The starting design is a 63-residue minibinder with four helices, set against the phage gp6-like head-tail connector protein from an unclassified Sulfitobacter. No experimental measurements enter here, so the structures and their effects on binding are all computational predictions.

Target sequence: MEIMDEIAPAVTVEDFLAATHMPEGDAADRFAIEMALSAAEAMVTTATGRPLSERLCRFELPAGWATWSVPVLPVSSVEMVEAQNILGAWVELGAVAVLRDAYSAPVVELVPVTASRLRITVKAGYAENPLPQLRQAVILLAKEWFEAGIAVEDQGKLELSFGALRLIKQVRYRPAAQFGWVG

Starting design: MDAEEFLKKWFMKSPDEEVDFFQEYFPGASPEEIREFIEEIDEMDDDDFEAIPELFQAFLESQ

The binder's first and fourth helices lie against a helical stretch of the target, with binder L7, F11 and F49 covering target F162, L165 and K169 between them. Binder E18 and D42 form salt bridges with arginines in the target loop that follows. Each variant is built on the incumbent, the best design so far, and compared with it. Changes always refer to the binder, and residues numbered above 63 always belong to the target.

The first variant combines E4H, M44A, E50S and I52T. E4 in helix 1 rests on F162, and loop residue M44 hydrogen-bonds to K169 through the backbone. In helix 4, E50 grazes R166 and I52 lies against K169. The set is predicted to be tolerated, with no gain, so the incumbent stays. H4 adds a hydrogen bond to the L160 backbone, S50 reaches F162 and A44 keeps the backbone bond, while T52 loses contact. Gains and losses may cancel.

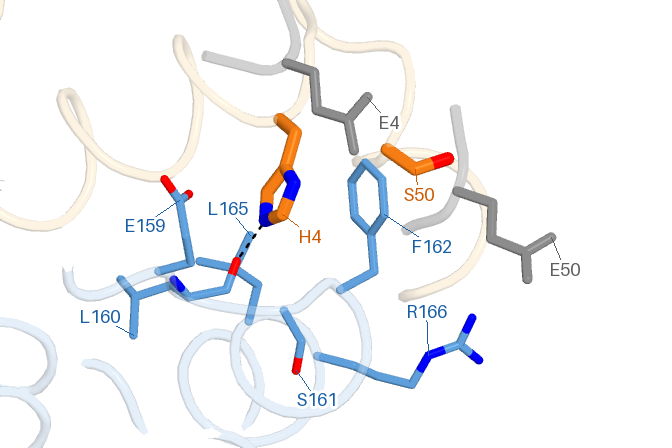
E4H and E50S near target L160, F162 and R166, with old side chains gray, new ones orange and target residues blue. Throughout, dashed lines are the polar contacts of just the one model drawn; the description keeps to bonds found in a majority of the models.

Next come K8L, M12A, D16S and P31E. In helix 1, K8 pairs with E159 and M12 lies on target M43, T46 and L160. Loop residue D16 brushes P71, and P31 in helix 3 has no stable contact. This variant is predicted to bind more tightly and becomes the incumbent. L8 settles on S161 and F162, A12 only skims the target, and the other two sites are much as before. Binder F11 loses I168, and F49 loses F162. Leucine may suit this nonpolar patch better than an exposed salt bridge, though the four changes are not separated.

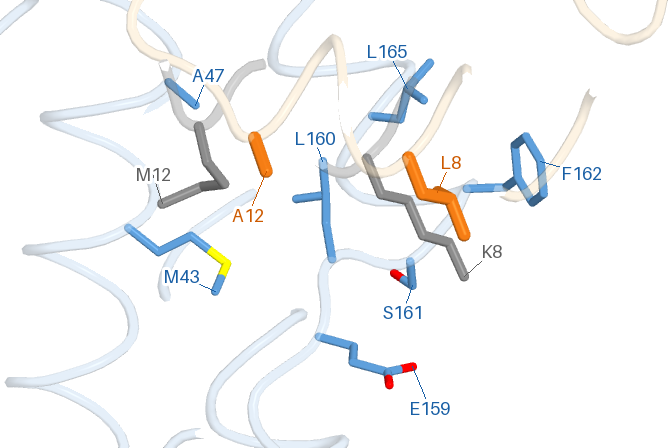
K8L and M12A beside target M43, E159, L160 and F162.

D46N removes the charge from a binder loop residue that now forms a salt bridge with R166. The modelled interface holds level, and the change is not kept. N46 has no stable partner, which suggests that this bridge contributes little.

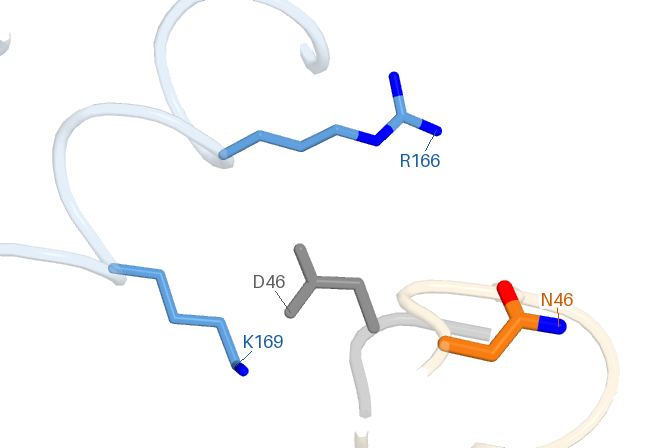
D46N with target R166 and K169.

A12Q, P15I, E18D and D46A are tried together. A12 sits lightly by L160, and loop residue P15 nestles among target A47, T48 and R172 to R174. E18 in helix 2 bridges R172 and R174, and binder D46 bridges R166. The variant underperforms severely in silico. No reliable binding arrangement emerges, so there are no new contacts to read. Losing the proline's fit or shortening the acid's reach to the arginines could each be responsible.

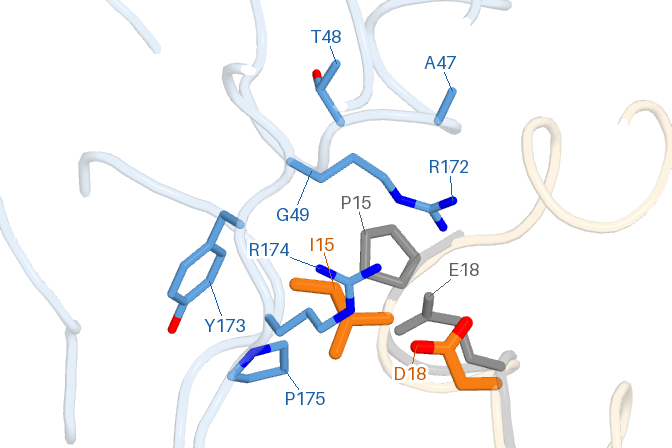
P15I and E18D, overlaid on the earlier design's pose, near target A47, T48, R172 and R174.

The following pair is S14R and Q23K. Loop residue S14 just reaches target T46 and R172, while Q23 in helix 2 makes no lasting contact. The modelled interface improves, and both changes are carried forward. R14 lies against target T46, K23 stays free, and binder F49 regains F162. The arginine forms no salt bridge, so any benefit from it probably comes from covering more surface.

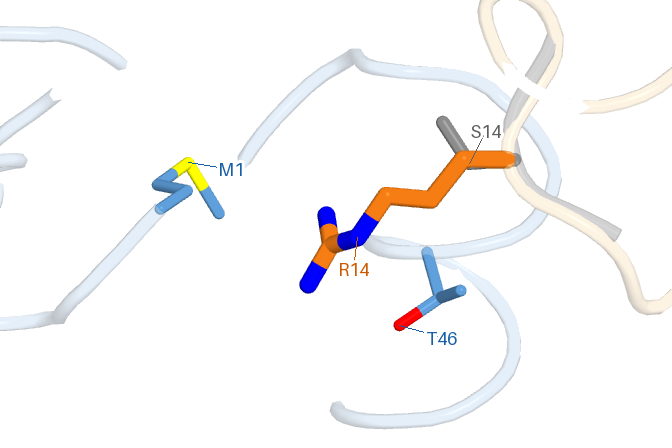
S14R with target M1 and T46.

Another variant brings F11R, R14S, R35L and M44I. F11 in helix 1 lies across L165, K169 and R172, and R14 touches target T46. R35 in helix 3 grazes A177, and M44 has its backbone bond to K169. The combination is predicted to be highly damaging and cannot be placed on the target with confidence. F11R is a plausible cause, since it swaps a nonpolar ring for a positive charge beside two basic residues.

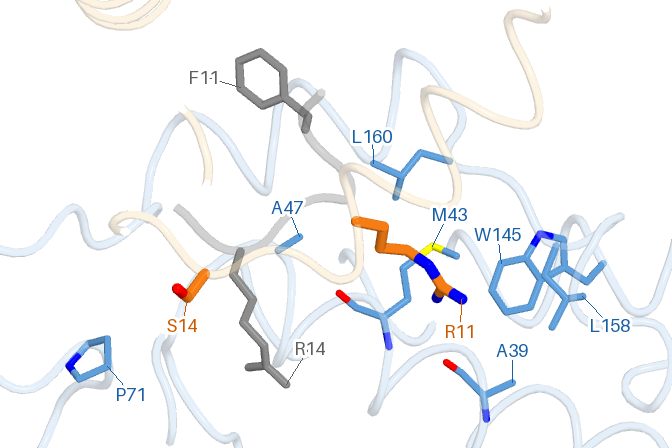
F11R and R14S, superposed on the earlier design's pose, with target M43, A47, P71 and L160.

W10Q, D42I, D46Y and E50L follow. W10 in helix 1 makes a backbone hydrogen bond with R172, and D42 in helix 3 bonds to K169 and pairs with R174. Binder D46 now hydrogen-bonds to R166 and Q170, and E50 brushes R166. The variant is predicted to bind far more weakly, with no dependable pose. Stripping three acids from a face that meets basic residues is a likely liability, and losing the tryptophan might also unsettle the fold.

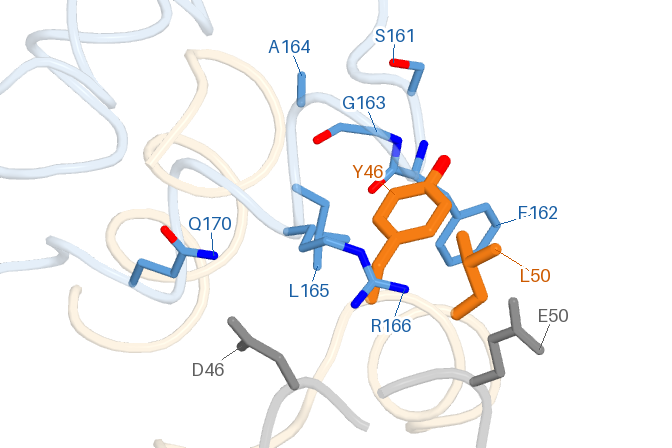
D46Y and E50L, laid over the earlier design's pose, near target F162, R166 and Q170.

L8E and D42E alter the leucine resting on L160, S161 and F162 and the aspartate paired with R174. The modelled interface deteriorates sharply, leaving no trustworthy pose. Glutamate at position 8 would put charge on a nonpolar patch close to the acidic E159, though the longer side chain at 42 may also fit poorly.

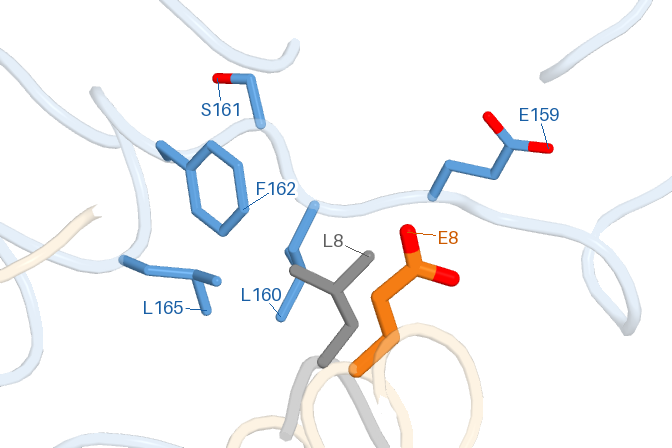
L8E beside target E159, L160, F162 and L165.

The next set is K13S, R14P, F49H and L55A. Loop residue K13 has a backbone bond with R172, and R14 touches target T46. F49 in helix 4 covers F162, L165, R166 and K169, while L55 has no regular partner. The variant outperforms the incumbent in silico and replaces it. S13 and P14 preserve the loop's contacts, H49 hydrogen-bonds to R166, and A55 remains free. Binder S16 now packs against P71, and binder D46 pairs with K169. Proline may stiffen the loop in a useful shape, but the credit belongs to the set.

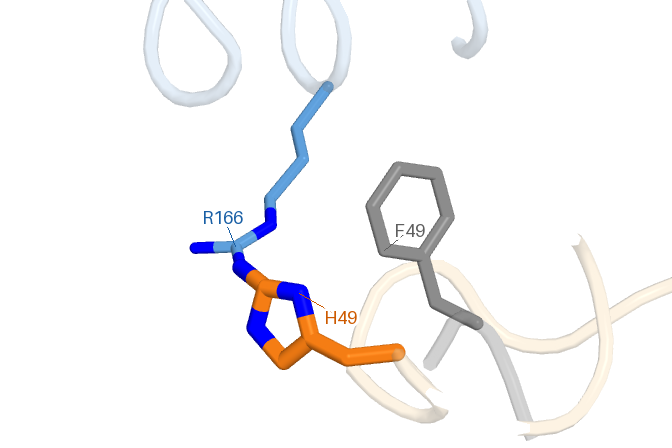
F49H and target R166, with the old binder laid onto the new pose.

W10F, P15E, E18D and M44I are then combined. W10 now only skirts R172 and R174, P15 occupies its niche by target A47 and T48, E18 holds both arginines, and M44 bonds to K169. Predicted binding is much weaker, and the pose is unresolved. As in the earlier variant carrying E18D, P15 is replaced too, so the two effects remain entangled.

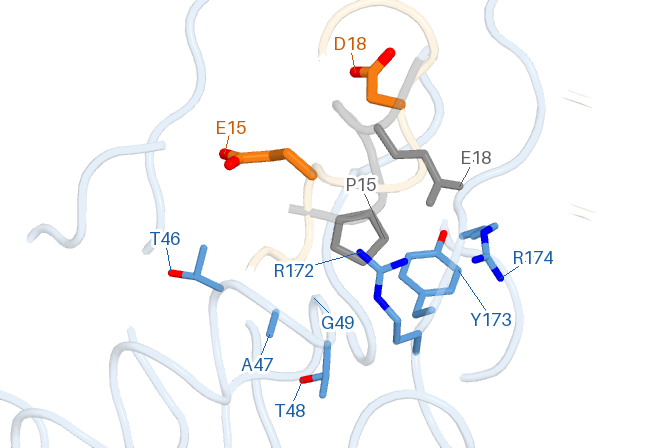
P15E and E18D, placed on the earlier design's pose, with target A47, T48, R172 and R174.

A12I and H49E replace the alanine now resting on L160 and the histidine bonded to R166. This pair underperforms in silico and is dropped. I12 reaches target M43 as well as L160, and E49 lies on F162 without bridging to R166. Binder E4 loses F162, and L8 shifts from S161 and F162 to L160. Extra bulk at position 12 may push helix 1 out of place.

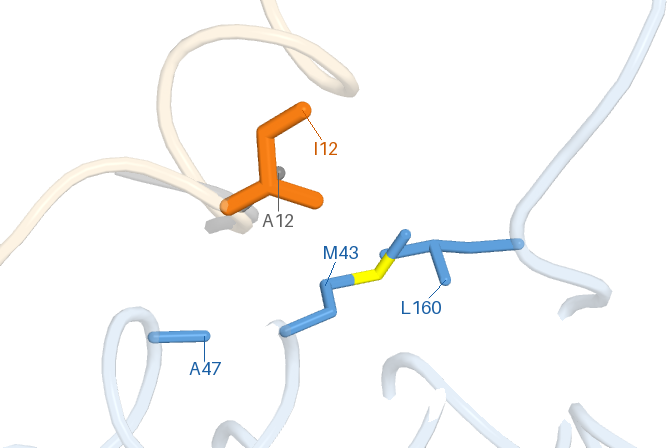
A12I among target M43, A47 and L160.

In the variant with L8K, A12M, P14S and H49L, the outgoing L8 touches S161 and F162, A12 touches L160, P14 touches target T46, and H49 bonds to R166. It is predicted to bind more weakly. K8 recovers the E159 bridge, M12 reaches target M43, S14 makes only glancing contact, and L49 lies on R166 and K169. Binder L7 gains L165, but binder D46 loses its bridge to K169. The result is consistent with a preference for leucine at 8 and a small residue at 12.

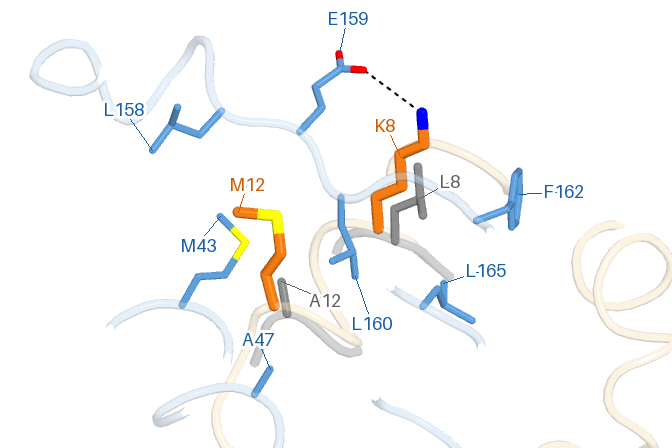
A12M and L8K near target M43, E159, L160 and F162.

M44I and I52M change the loop residue backbone-bonded to K169 and a helix 4 residue that is currently out of contact. The pair is predicted to be advantageous and is adopted. I44 retains the bond, M52 reaches L165 and K169, and binder L8 adds L160. The longer, flexible methionine probably fills a gap. Since I44 is accommodated here, it is unlikely to explain the two earlier losses that included it.

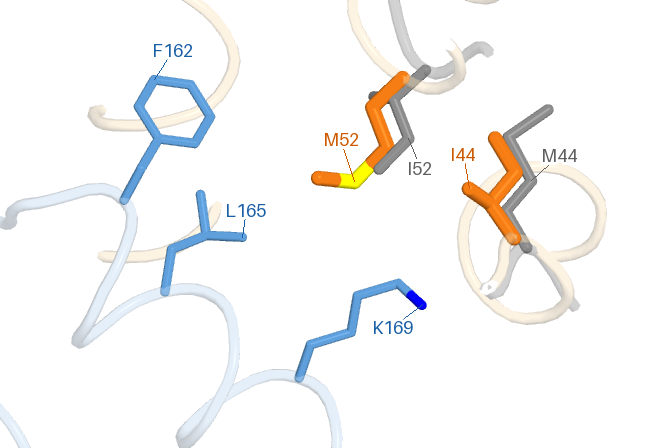
I52M and M44I with target F162, L165 and K169.

E18N alone replaces the glutamate that bridges R172 and R174. The modelled interface deteriorates greatly. N18 scarcely reaches either arginine, binder S13 and P15 both lose R172, and binder D46 loses a backbone bond with R166. A new bridge from D42 to R172 does not compensate. The glutamate's charge and length appear to hold this region together.

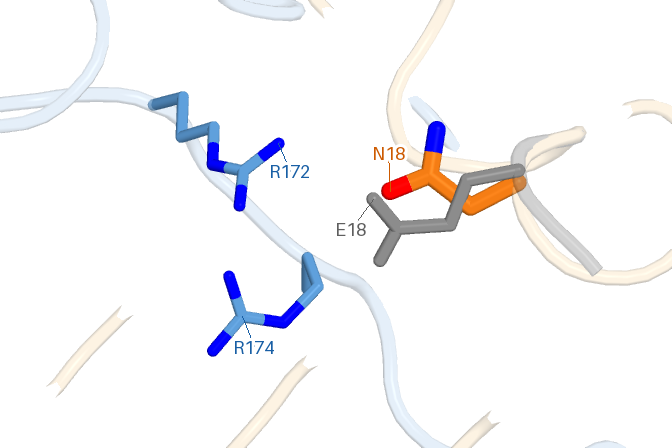
E18N facing target R172 and R174.

I41V trims a helix 3 residue that bonds to K169 through the backbone. Predicted binding is essentially unchanged, and the incumbent stands. V41 keeps the bond, as expected for a contact that does not use the side chain.

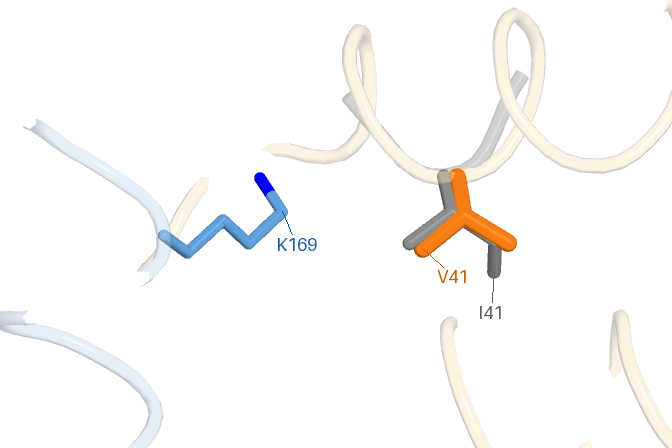
I41V next to target K169.

P53I changes a helix 4 proline that no longer has a steady contact. The variant is predicted to bind more tightly and becomes the incumbent. I53 also stays clear of the target, but binder H49 gains F162, and binder D46 trades its backbone bond with R166 for packing against R166 and K169. The effect seems indirect, perhaps because removing proline makes the helix more regular.

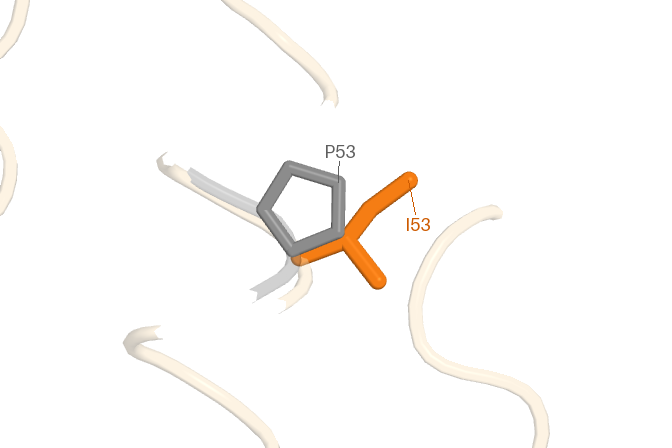
P53I, with no target residue near enough to be drawn.

L8V shortens the leucine that now spans L160, S161, F162 and L165. The change is predicted to be damaging and is rejected. V8 retains only L160, which suggests that this site needs leucine's reach as well as its nonpolar character.

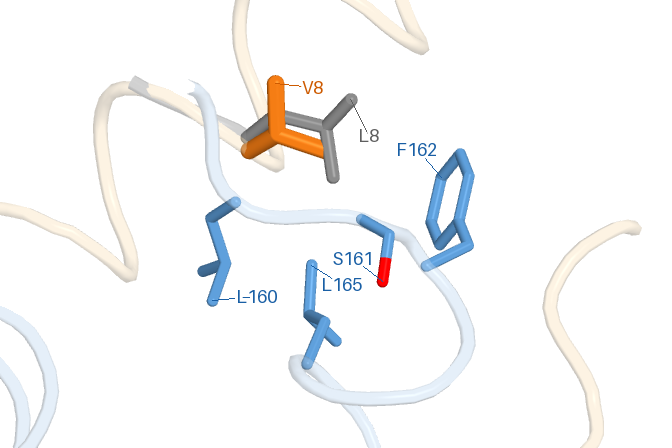
L8V with target L160, S161, F162 and L165.

The best design is the one completed by P53I. Its modelled interface is confident, and it is predicted to bind far more tightly than the start.

Final design: MDAEEFLLKWFASPPSEEVDFFKEYFPGASEEEIREFIEEIDEIDDDDHEAMIEAFQAFLESQ

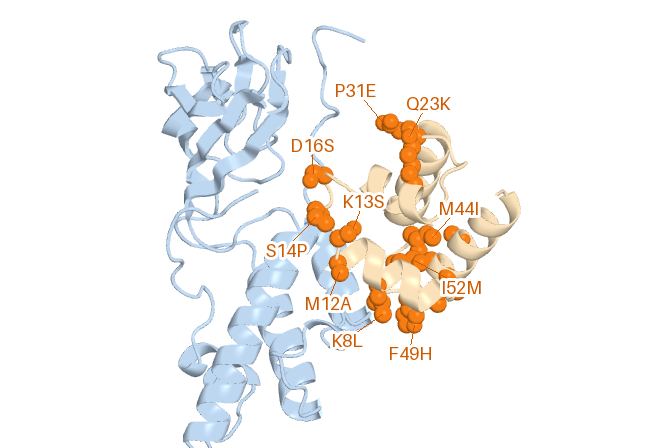
The final complex, with the target pale blue, the binder pale orange and side chains that differ from the start as orange spheres.

For this target, the predictions favor nonpolar cover over L160, F162 and L165, together with acids facing R172 and R174. The clearest evidence, from single changes, supports glutamate at binder position 18 and leucine at 8, along with isoleucine over proline at 53. Grouped changes point less firmly to phenylalanine at 11, alanine at 12, prolines at 14 and 15, aspartate at 42, histidine at 49 and methionine at 52. Positions 41 and 44 hold K169 through the backbone and allow some variation, and binder position 46 tolerates asparagine where tested. The predictions argue against neutralizing or shortening E18, putting a charged or shorter residue at 8, adding bulk at 12, and replacing F11 or P15.